# Fitting an antibody to a charged loop and an aromatic patch

How can one binding surface accommodate positive charges, exposed backbone and aromatic rings? This site on a bacterial DUF3820 family protein presents all three, with a loop bearing lysine and arginine beside a helix bearing tyrosine and tryptophan. Polar groups need new partners when they lose water, while rings need a complementary shape.

The binder is an antibody Fv, numbered sequentially along each chain. Every structure and every verdict on binding here comes from computation, not measurement.

Target sequence: MNPELIRDAINQVMPFGKYAGRRLFHLPEPYLVWFYQQGFPAGKLGEQLALMYEIKLNGLERVVAPLLDAD

Starting design: VH: EVQLVQSGAEVKKPGSSVKVSCKASGGSISDGDFSWVRQAPGQGLEWMGGIDSLAGEINYAQKFQGRVTITADESTSTAYMELSSLRSEDTAVYYCARGSNNPFDADLASWGQGTLVTVSS VL: NFMLTQPHSVSESPGKTVTISCTRSSGSIRSNGIYWYQQRPGSAPTTVIYRNTNRPSGVPDRFSGSIDSSSNSASLTISGLKTEDEADYYCQSYDSSLEAIVFGGGTKLTVL

In silico complex, binder last:
């Protein structure tokens, strides 16, 4: 796992939908599961959502949380 | 398919509280977002707050922050809305409503029958 | 945060077509989906349009929804008006920043 890719993904702000304005780290797991089932968006955001899905699936939230930007 | 049945009409004094219940049948309370919406006589719909089922969070409209409490009891499939410090302006029909079971919708797909709360001195 | 503005009332004759507008005050009308509800007197609202343009099962195809980005508005169009369409109509969206449902002020449709 590339730490730079993880840092970028978890700090990315969701640009649309019900949880727009949240960092991807804070998206509900069922919401990410829905994207996995329906398909992630194309491009960088889709890759970042897929990475966040894997982080939650593997229970790695506490491991990556220190990489969150300060508010 | 989900049926929402609310508690009966209430008459309240100013300064008191009211707690309205909403029982879901034909599905779980947590299968979609859950909201409380009120409508004063001759007026429009006003969202008070609700439960975000996917996030596991409860959100309140700014107007009601500090006066409204929304809770749920999964074991009885019942949601509650309690409004405190009642004023005559709180006279309204109070609806519960459940969103569709779809994370992309922020809707109110099923509605209870409404509960009239009258606040009079 | 934003408001949804609807005309207070509209009227039209049976068999004709009416359009009810819903204008968003700030931010894009496309940021979240638009939902339309019909409410008859003494009854709870029911959905006639979800996610901008979709009809639930059982809603006649003479009900249609649309979005116009240039005017930052949504529209509910009812063709072939019937007297049973006389009701109040509300648009609704979601404000992600407030995590709150937002209703329009409602439109009373009279069928004369």
């Amino acid at each position: 796992m590339n730490p730079e890719l993880i840092r970028d993904a978890i700090n990315q702000v969701m640009p649309f939908g019900k949880y727009a304005g949240r960092r991807l780290f804070h998206l509900p797991e069922p919401y990410l599961v829905w994207f996995y089932q329906q398909g992630f968006p194309a491009g960088k955001l889709g890759e970042q959502l897929a990475l966040m899905y894997e982080i939650k699936l593997n229970g790695l939230e506490r491991v990556v949380a220190p990489l969150l930007d300060a508010d | 398919e989900v049926q929402l049945v609310q508690s009966g009409a209430e008459v309240k004094k100013p300064g008191s509280s009211v707690k309205v219940s909403c029982k879901a049948s034909g599905g779980s309370i947590s299968d979609g977002d859950f909201s409380w919406v009120r409508q004063a006589p001759g007026q429009g719909l006003e969202w008070m707050g609700g439960i975000d089922s996917l996030a596991g969070e409860i959100n309140y409209a700014q107007k009601f922050q500090g006066r409204v409490t929304i809770t749920a009891d999964e074991s009885t499939s019942t949601a509650y809305m309690e409004l405190s410090s009642l004023r005559s302006e709180d006279t309204a029909v109070y609806y519960c409503a459940r969103g569709s079971n779809n994370p992309f919708d922020a809707d109110l797909a099923s509605w209870g029958q409404g509960t009239l709360v009258t606040v009079s001195s | 945060n934003f408001m949804l503005t609807q005309p207070h009332s509209v009227s039209e004759s049976p068999g004709k077509t009416v359009t009810i507008s819903c204008t968003r005050s700030s931010g894009s009308i496309r940021s979240n989906g638009i939902y339309w509800y019909q409410q008859r007197p003494g009854s709870a609202p029911t959905t006639v349009i979800y996610r901008n343009t979709n009809r639930p099962s059982g809603v006649p195809d003479r009900f249609s929804g649309s979005i116009d980005s240039s005017s930052n508005s949504a529209s509910l169009t009812i063709s072939g008006l019937k007297t049973e369409d006389e009701a109040d109509y509300y648009c609704q969206s979601y404000d992600s920043s407030l995590e709150a449902i937002v209703f329009g002020g409602g439109t009373k449709l009279t069928v004369l």

## Light CDR3 and the target loop

Design 1. What does light E99W do to the starting design, our first incumbent (the best design so far)?

Result: The modelled interaction gets weaker. Light Glu99 forms a salt bridge with target Arg22, whereas tryptophan lies against target Lys18. Heavy Glu57 also loses its bridge to Arg22, and new packing elsewhere apparently fails to compensate.

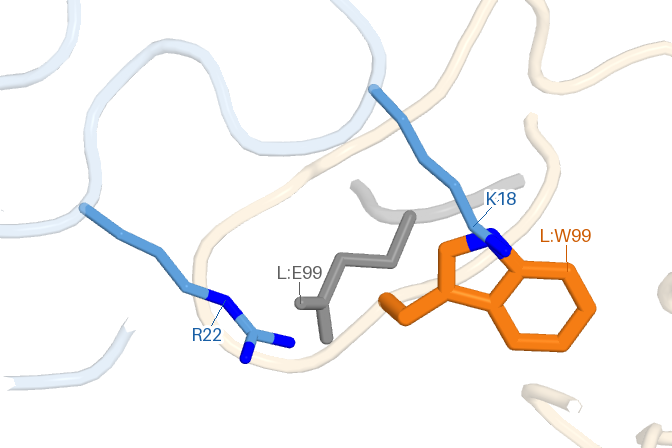
Light E99W with target Lys18 and Arg22, showing the old side chain in gray, the new in orange and target residues in blue. Only one of the repeated predictions is pictured each time, with dashes for its possible hydrogen bonds; the text counts only contacts that most of the models share.

Design 2. How does light S96R fare?

Result: It scores far below the incumbent. Light Ser96 hydrogen-bonds to the backbone of target Gly17 and Lys18 and rests against Ala20. Arginine may be too long and too positive for this basic loop, but no reliable pose emerges to confirm that.

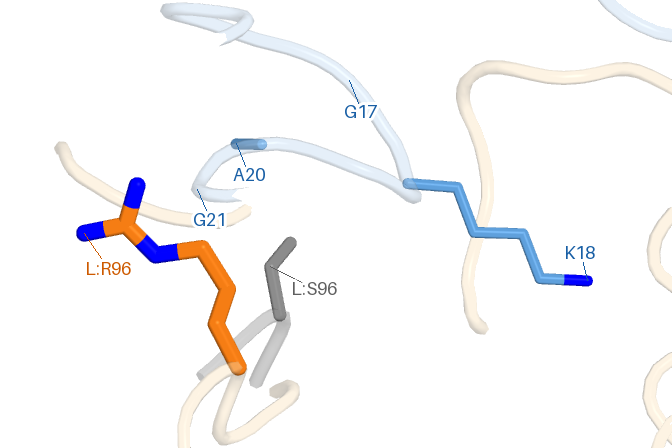
Light S96R with target Gly17, Lys18, Ala20 and Gly21.

Design 3. What about an uncharged ring there, light S96W?

Result: The modelled interface deteriorates. The pose is again uncertain, but both replacements are bulky and lack serine's hydroxyl, suggesting that a small hydrogen-bonding group suits this stretch of target backbone.

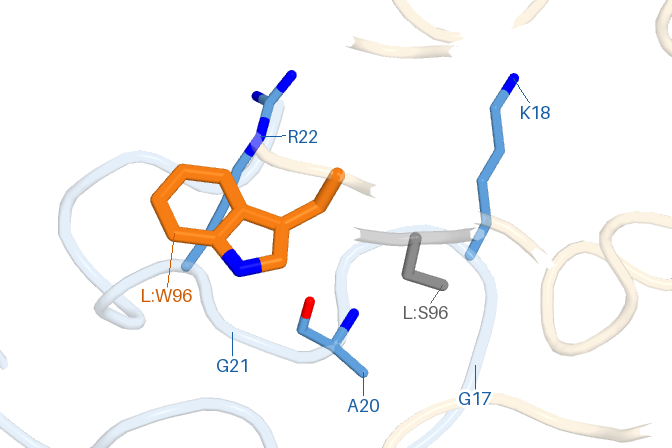
Light S96W with target Gly17, Lys18, Ala20, Gly21 and Arg22.

## Around the target's lysine and arginine

Design 4. What follows from combining heavy D33N and heavy P103I?

Result: The pair is predicted to diminish binding sharply. In the incumbent, heavy Asp33 pairs with target Lys18, and heavy Pro103 meets target Tyr31 and Trp34. Asparagine removes a charge and isoleucine removes a backbone constraint. Either could matter, and there is no dependable pose to inspect.

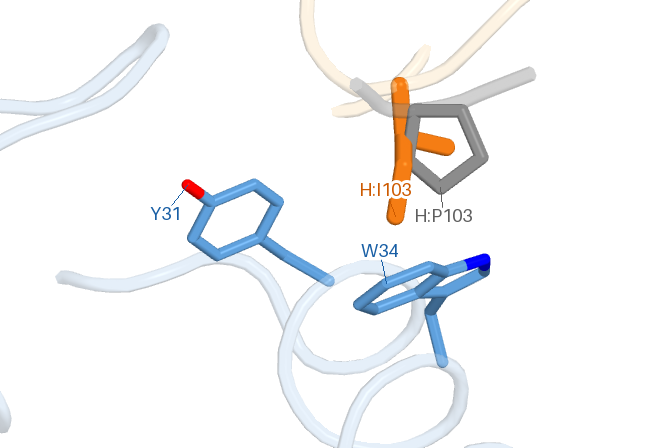
Heavy P103I with target Tyr31 and Trp34.

Design 5. How does light E99S compare with the incumbent?

Result: The modelled interface improves, and this design becomes the incumbent. Serine gives up the salt bridge to target Arg22 and only grazes that residue, so the contacts do not explain the gain. Since it outranks both glutamate and tryptophan, a small side chain may simply fit more easily.

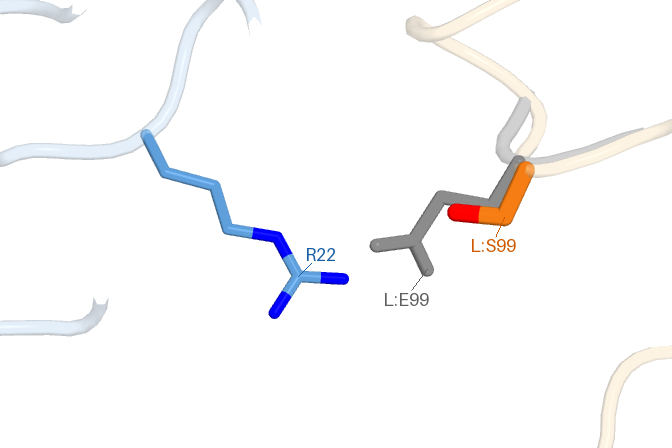
Light E99S with target Arg22.

Design 6. With light Ser99 carried forward, what do light S31H and light S96E do together?

Result: They weaken the modelled interaction. Histidine loses light Ser31's glancing contact with target Gly17. Light Glu96 still touches target Ala20 but lacks serine's hydrogen bonds to the target backbone, and light Asn32 lets go of target Gly17 and Lys18. A looser hold on the loop is a plausible cause, though neither substitution is tested alone.

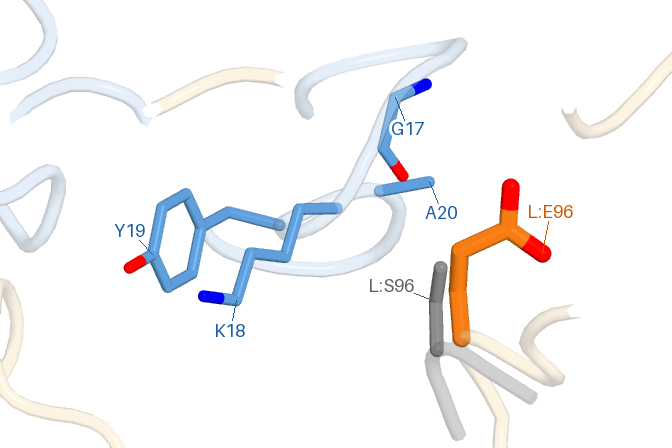
Light S96E with target Gly17, Lys18, Tyr19 and Ala20.

## Heavy CDR3 and the aromatic patch

Design 7. What is the effect of adding a negative charge through heavy N101D?

Result: The design scores below the incumbent. Heavy Asn101 brushes target Trp34, while aspartate finds no lasting partner. Heavy Phe104 shifts from target Tyr31 and Phe35 toward Phe16 and Gly17, and heavy Leu54 leaves target Pro30. An unpaired charge near the rings may unsettle the packing.

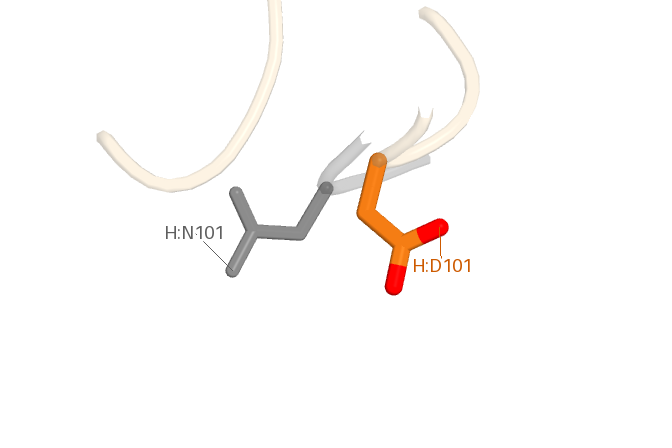
Heavy N101D, with no target residue close enough to draw.

Design 8. What happens when heavy F104M replaces a ring with a flexible chain?

Result: Predicted binding is essentially unchanged, and the incumbent stays. Heavy Phe104 contacts target Tyr31, Trp34 and Phe35, and methionine keeps Tyr31 and Trp34. Hydrophobic bulk therefore seems to matter more here than aromaticity.

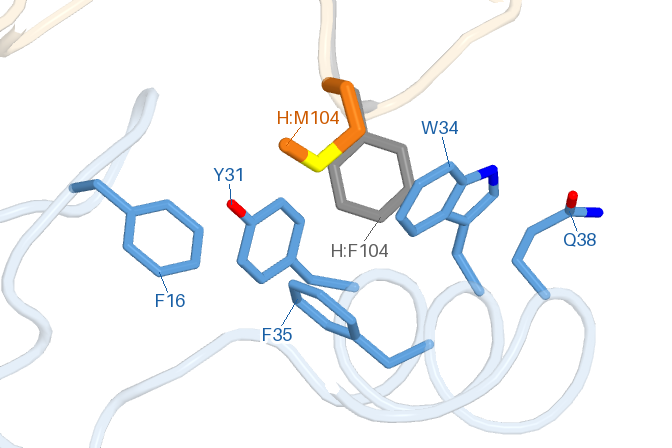
Heavy F104M with target Phe16, Tyr31, Trp34, Phe35 and Gln38.

Design 9. Next door, how does heavy P103F fare?

Result: The modelled interface deteriorates. Phenylalanine lies against target Trp34 just as proline does, but heavy Phe104 loses target Tyr31. Proline's compact, rigid ring may help position its neighbour.

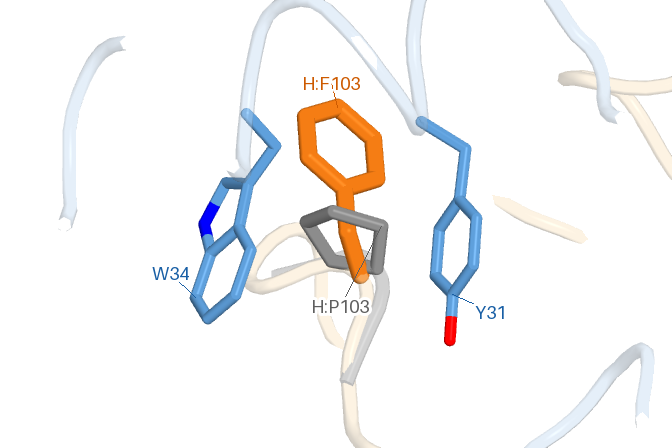
Heavy P103F with target Tyr31 and Trp34.

## Heavy CDR2 and the light-chain periphery

Design 10. What does an acid at heavy position 55, A55E, do?

Result: It is predicted to boost binding and gives a new incumbent. Heavy Ala55 only skims target Tyr19, Arg22 and Pro28. Glutamate has the reach to form a salt bridge with Arg22 while packing against Pro28, which probably explains the gain.

The surroundings adjust as well. Heavy Glu57 and Asp52 lose their bridges to target Arg22 and Lys18, respectively. New hydrogen bonds link heavy Asn102 to target Trp34 and the backbone of heavy Pro103 to target Lys18.

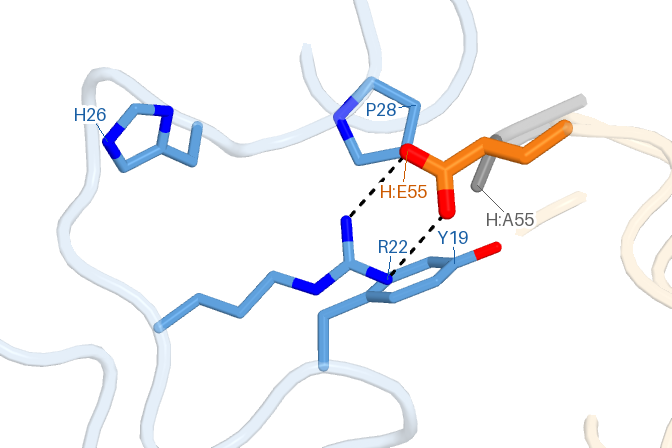
Heavy A55E with target Tyr19, Arg22, His26 and Pro28.

Design 11. With heavy Glu55 in place, what comes of light R30G plus light I101A?

Result: The modelled interaction gets stronger, and both substitutions are carried forward. Neither position touches the target consistently before or after, so the effect is presumably indirect and cannot be assigned to either. Heavy Asp52 regains its bridge to target Lys18, and heavy Phe104 gains target Phe16 and Gly17. Meanwhile, the hydrogen bonds just acquired by heavy Asn102 and Pro103 disappear. Smaller side chains may let the antibody's loops settle differently.

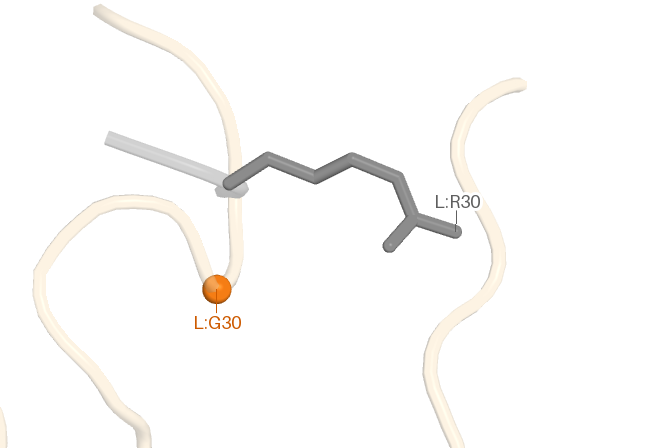
Light R30G, with the old binder laid onto the new pose and no target residue close enough to draw.

## The heavy-chain loops and light CDR1

Design 12. How does a small branched side chain, heavy P103V, compare?

Result: Valine scores below proline. Both contact target Tyr31 and Trp34, but with valine the backbone hydrogen bond between heavy Phe104 and target Lys18 is lost. As with phenylalanine, the neighbour suffers, suggesting that proline shapes the loop.

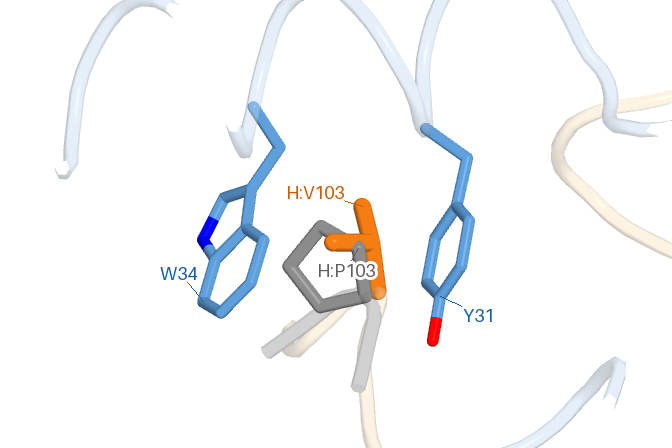
Heavy P103V with target Tyr31 and Trp34.

Design 13. What is the outcome of heavy F34L?

Result: It scores about level with the incumbent and is not kept. Neither side chain has a persistent target contact, consistent with a tolerated hydrophobic exchange outside the interface.

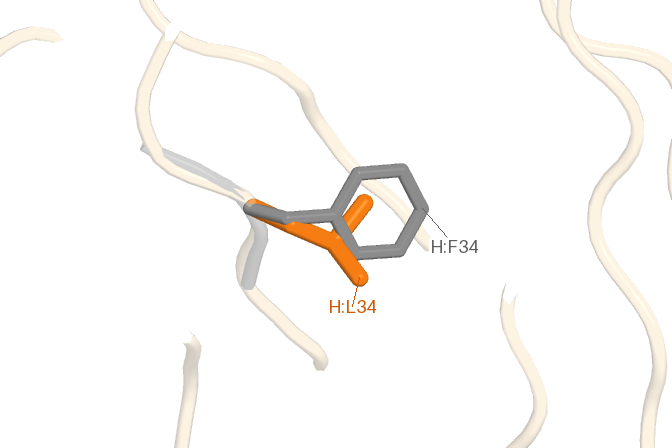
Heavy F34L, with no target residue close enough to draw.

Design 14. What do heavy D52G and heavy P103A do together?

Result: The modelled interaction gets much weaker. Glycine removes heavy Asp52's salt bridge to target Lys18 and its hydrogen bond to target Tyr19. Alanine still meets target Tyr31 and Trp34, but heavy Phe104 loses its backbone bond to target Lys18, and heavy Glu55 its bridge to target Arg22. Lost charge pairing and looser loops may both contribute.

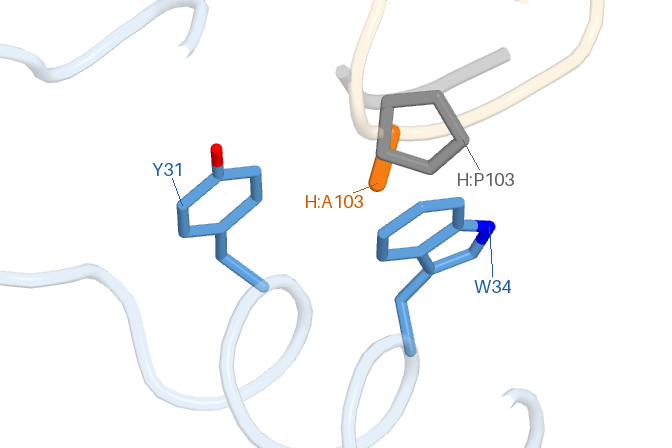
Heavy P103A with target Tyr31 and Trp34.

Design 15. What does the positive charge of light S31R bring?

Result: The modelled interface holds about steady, and the incumbent remains. Serine and arginine both hydrogen-bond through their own backbone to that of target Gly17, which may explain why this side-chain exchange matters little.

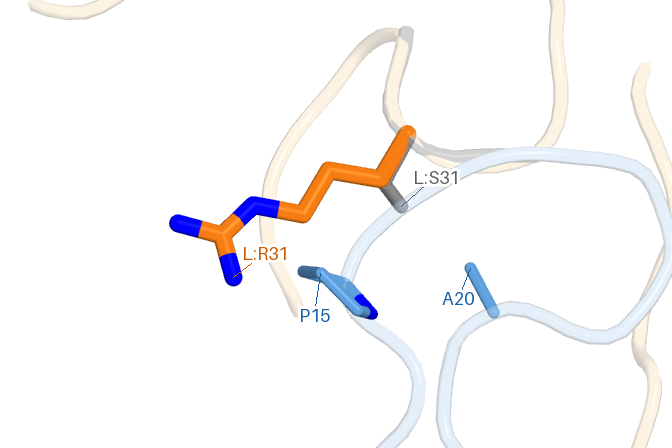
Light S31R with target Pro15 and Ala20.

## The whole interface

The best overall is design 11, carrying heavy A55E and light R30G, E99S and I101A. It scores far above the start, and its interface is predicted with confidence.

Final design: VH: EVQLVQSGAEVKKPGSSVKVSCKASGGSISDGDFSWVRQAPGQGLEWMGGIDSLEGEINYAQKFQGRVTITADESTSTAYMELSSLRSEDTAVYYCARGSNNPFDADLASWGQGTLVTVSS VL: NFMLTQPHSVSESPGKTVTISCTRSSGSIGSNGIYWYQQRPGSAPTTVIYRNTNRPSGVPDRFSGSIDSSSNSASLTISGLKTEDEADYYCQSYDSSLSAAVFGGGTKLTVL

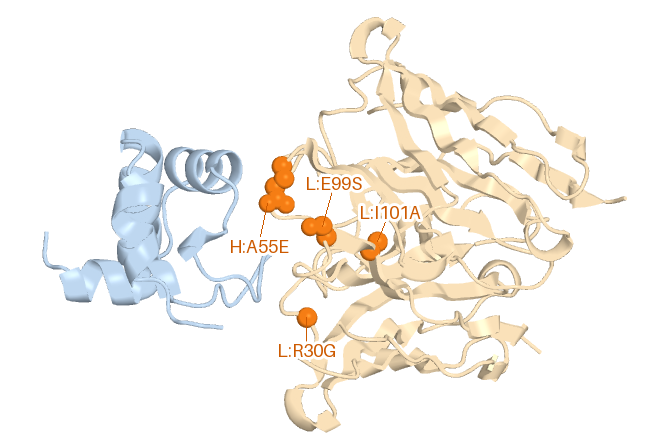
The final complex, with the target pale blue, the binder pale orange and side chains that differ from the start as orange spheres.

The predictions favor well-placed acids facing the basic loop: heavy Asp33 and Asp52 at target Lys18, and heavy Glu55 at target Arg22. Only Glu55 is tested alone, so the case for the aspartates rests on contacts and paired substitutions.

Against the aromatic patch, they favor proline at heavy 103 and a sizeable hydrophobic residue, phenylalanine or methionine, at heavy 104. Heavy Leu54 adds packing against target Tyr19, Pro30 and Tyr31.

Along the target loop, they favor small polar side chains. Light Asn32 and Ser96 hydrogen-bond to its backbone, and light Ser99 hydrogen-bonds to target Arg22 in the final model. The predictions argue against bulk at light 96 or 99, a negative charge at heavy 101, and replacing heavy Pro103, even with a residue that touches the same target rings.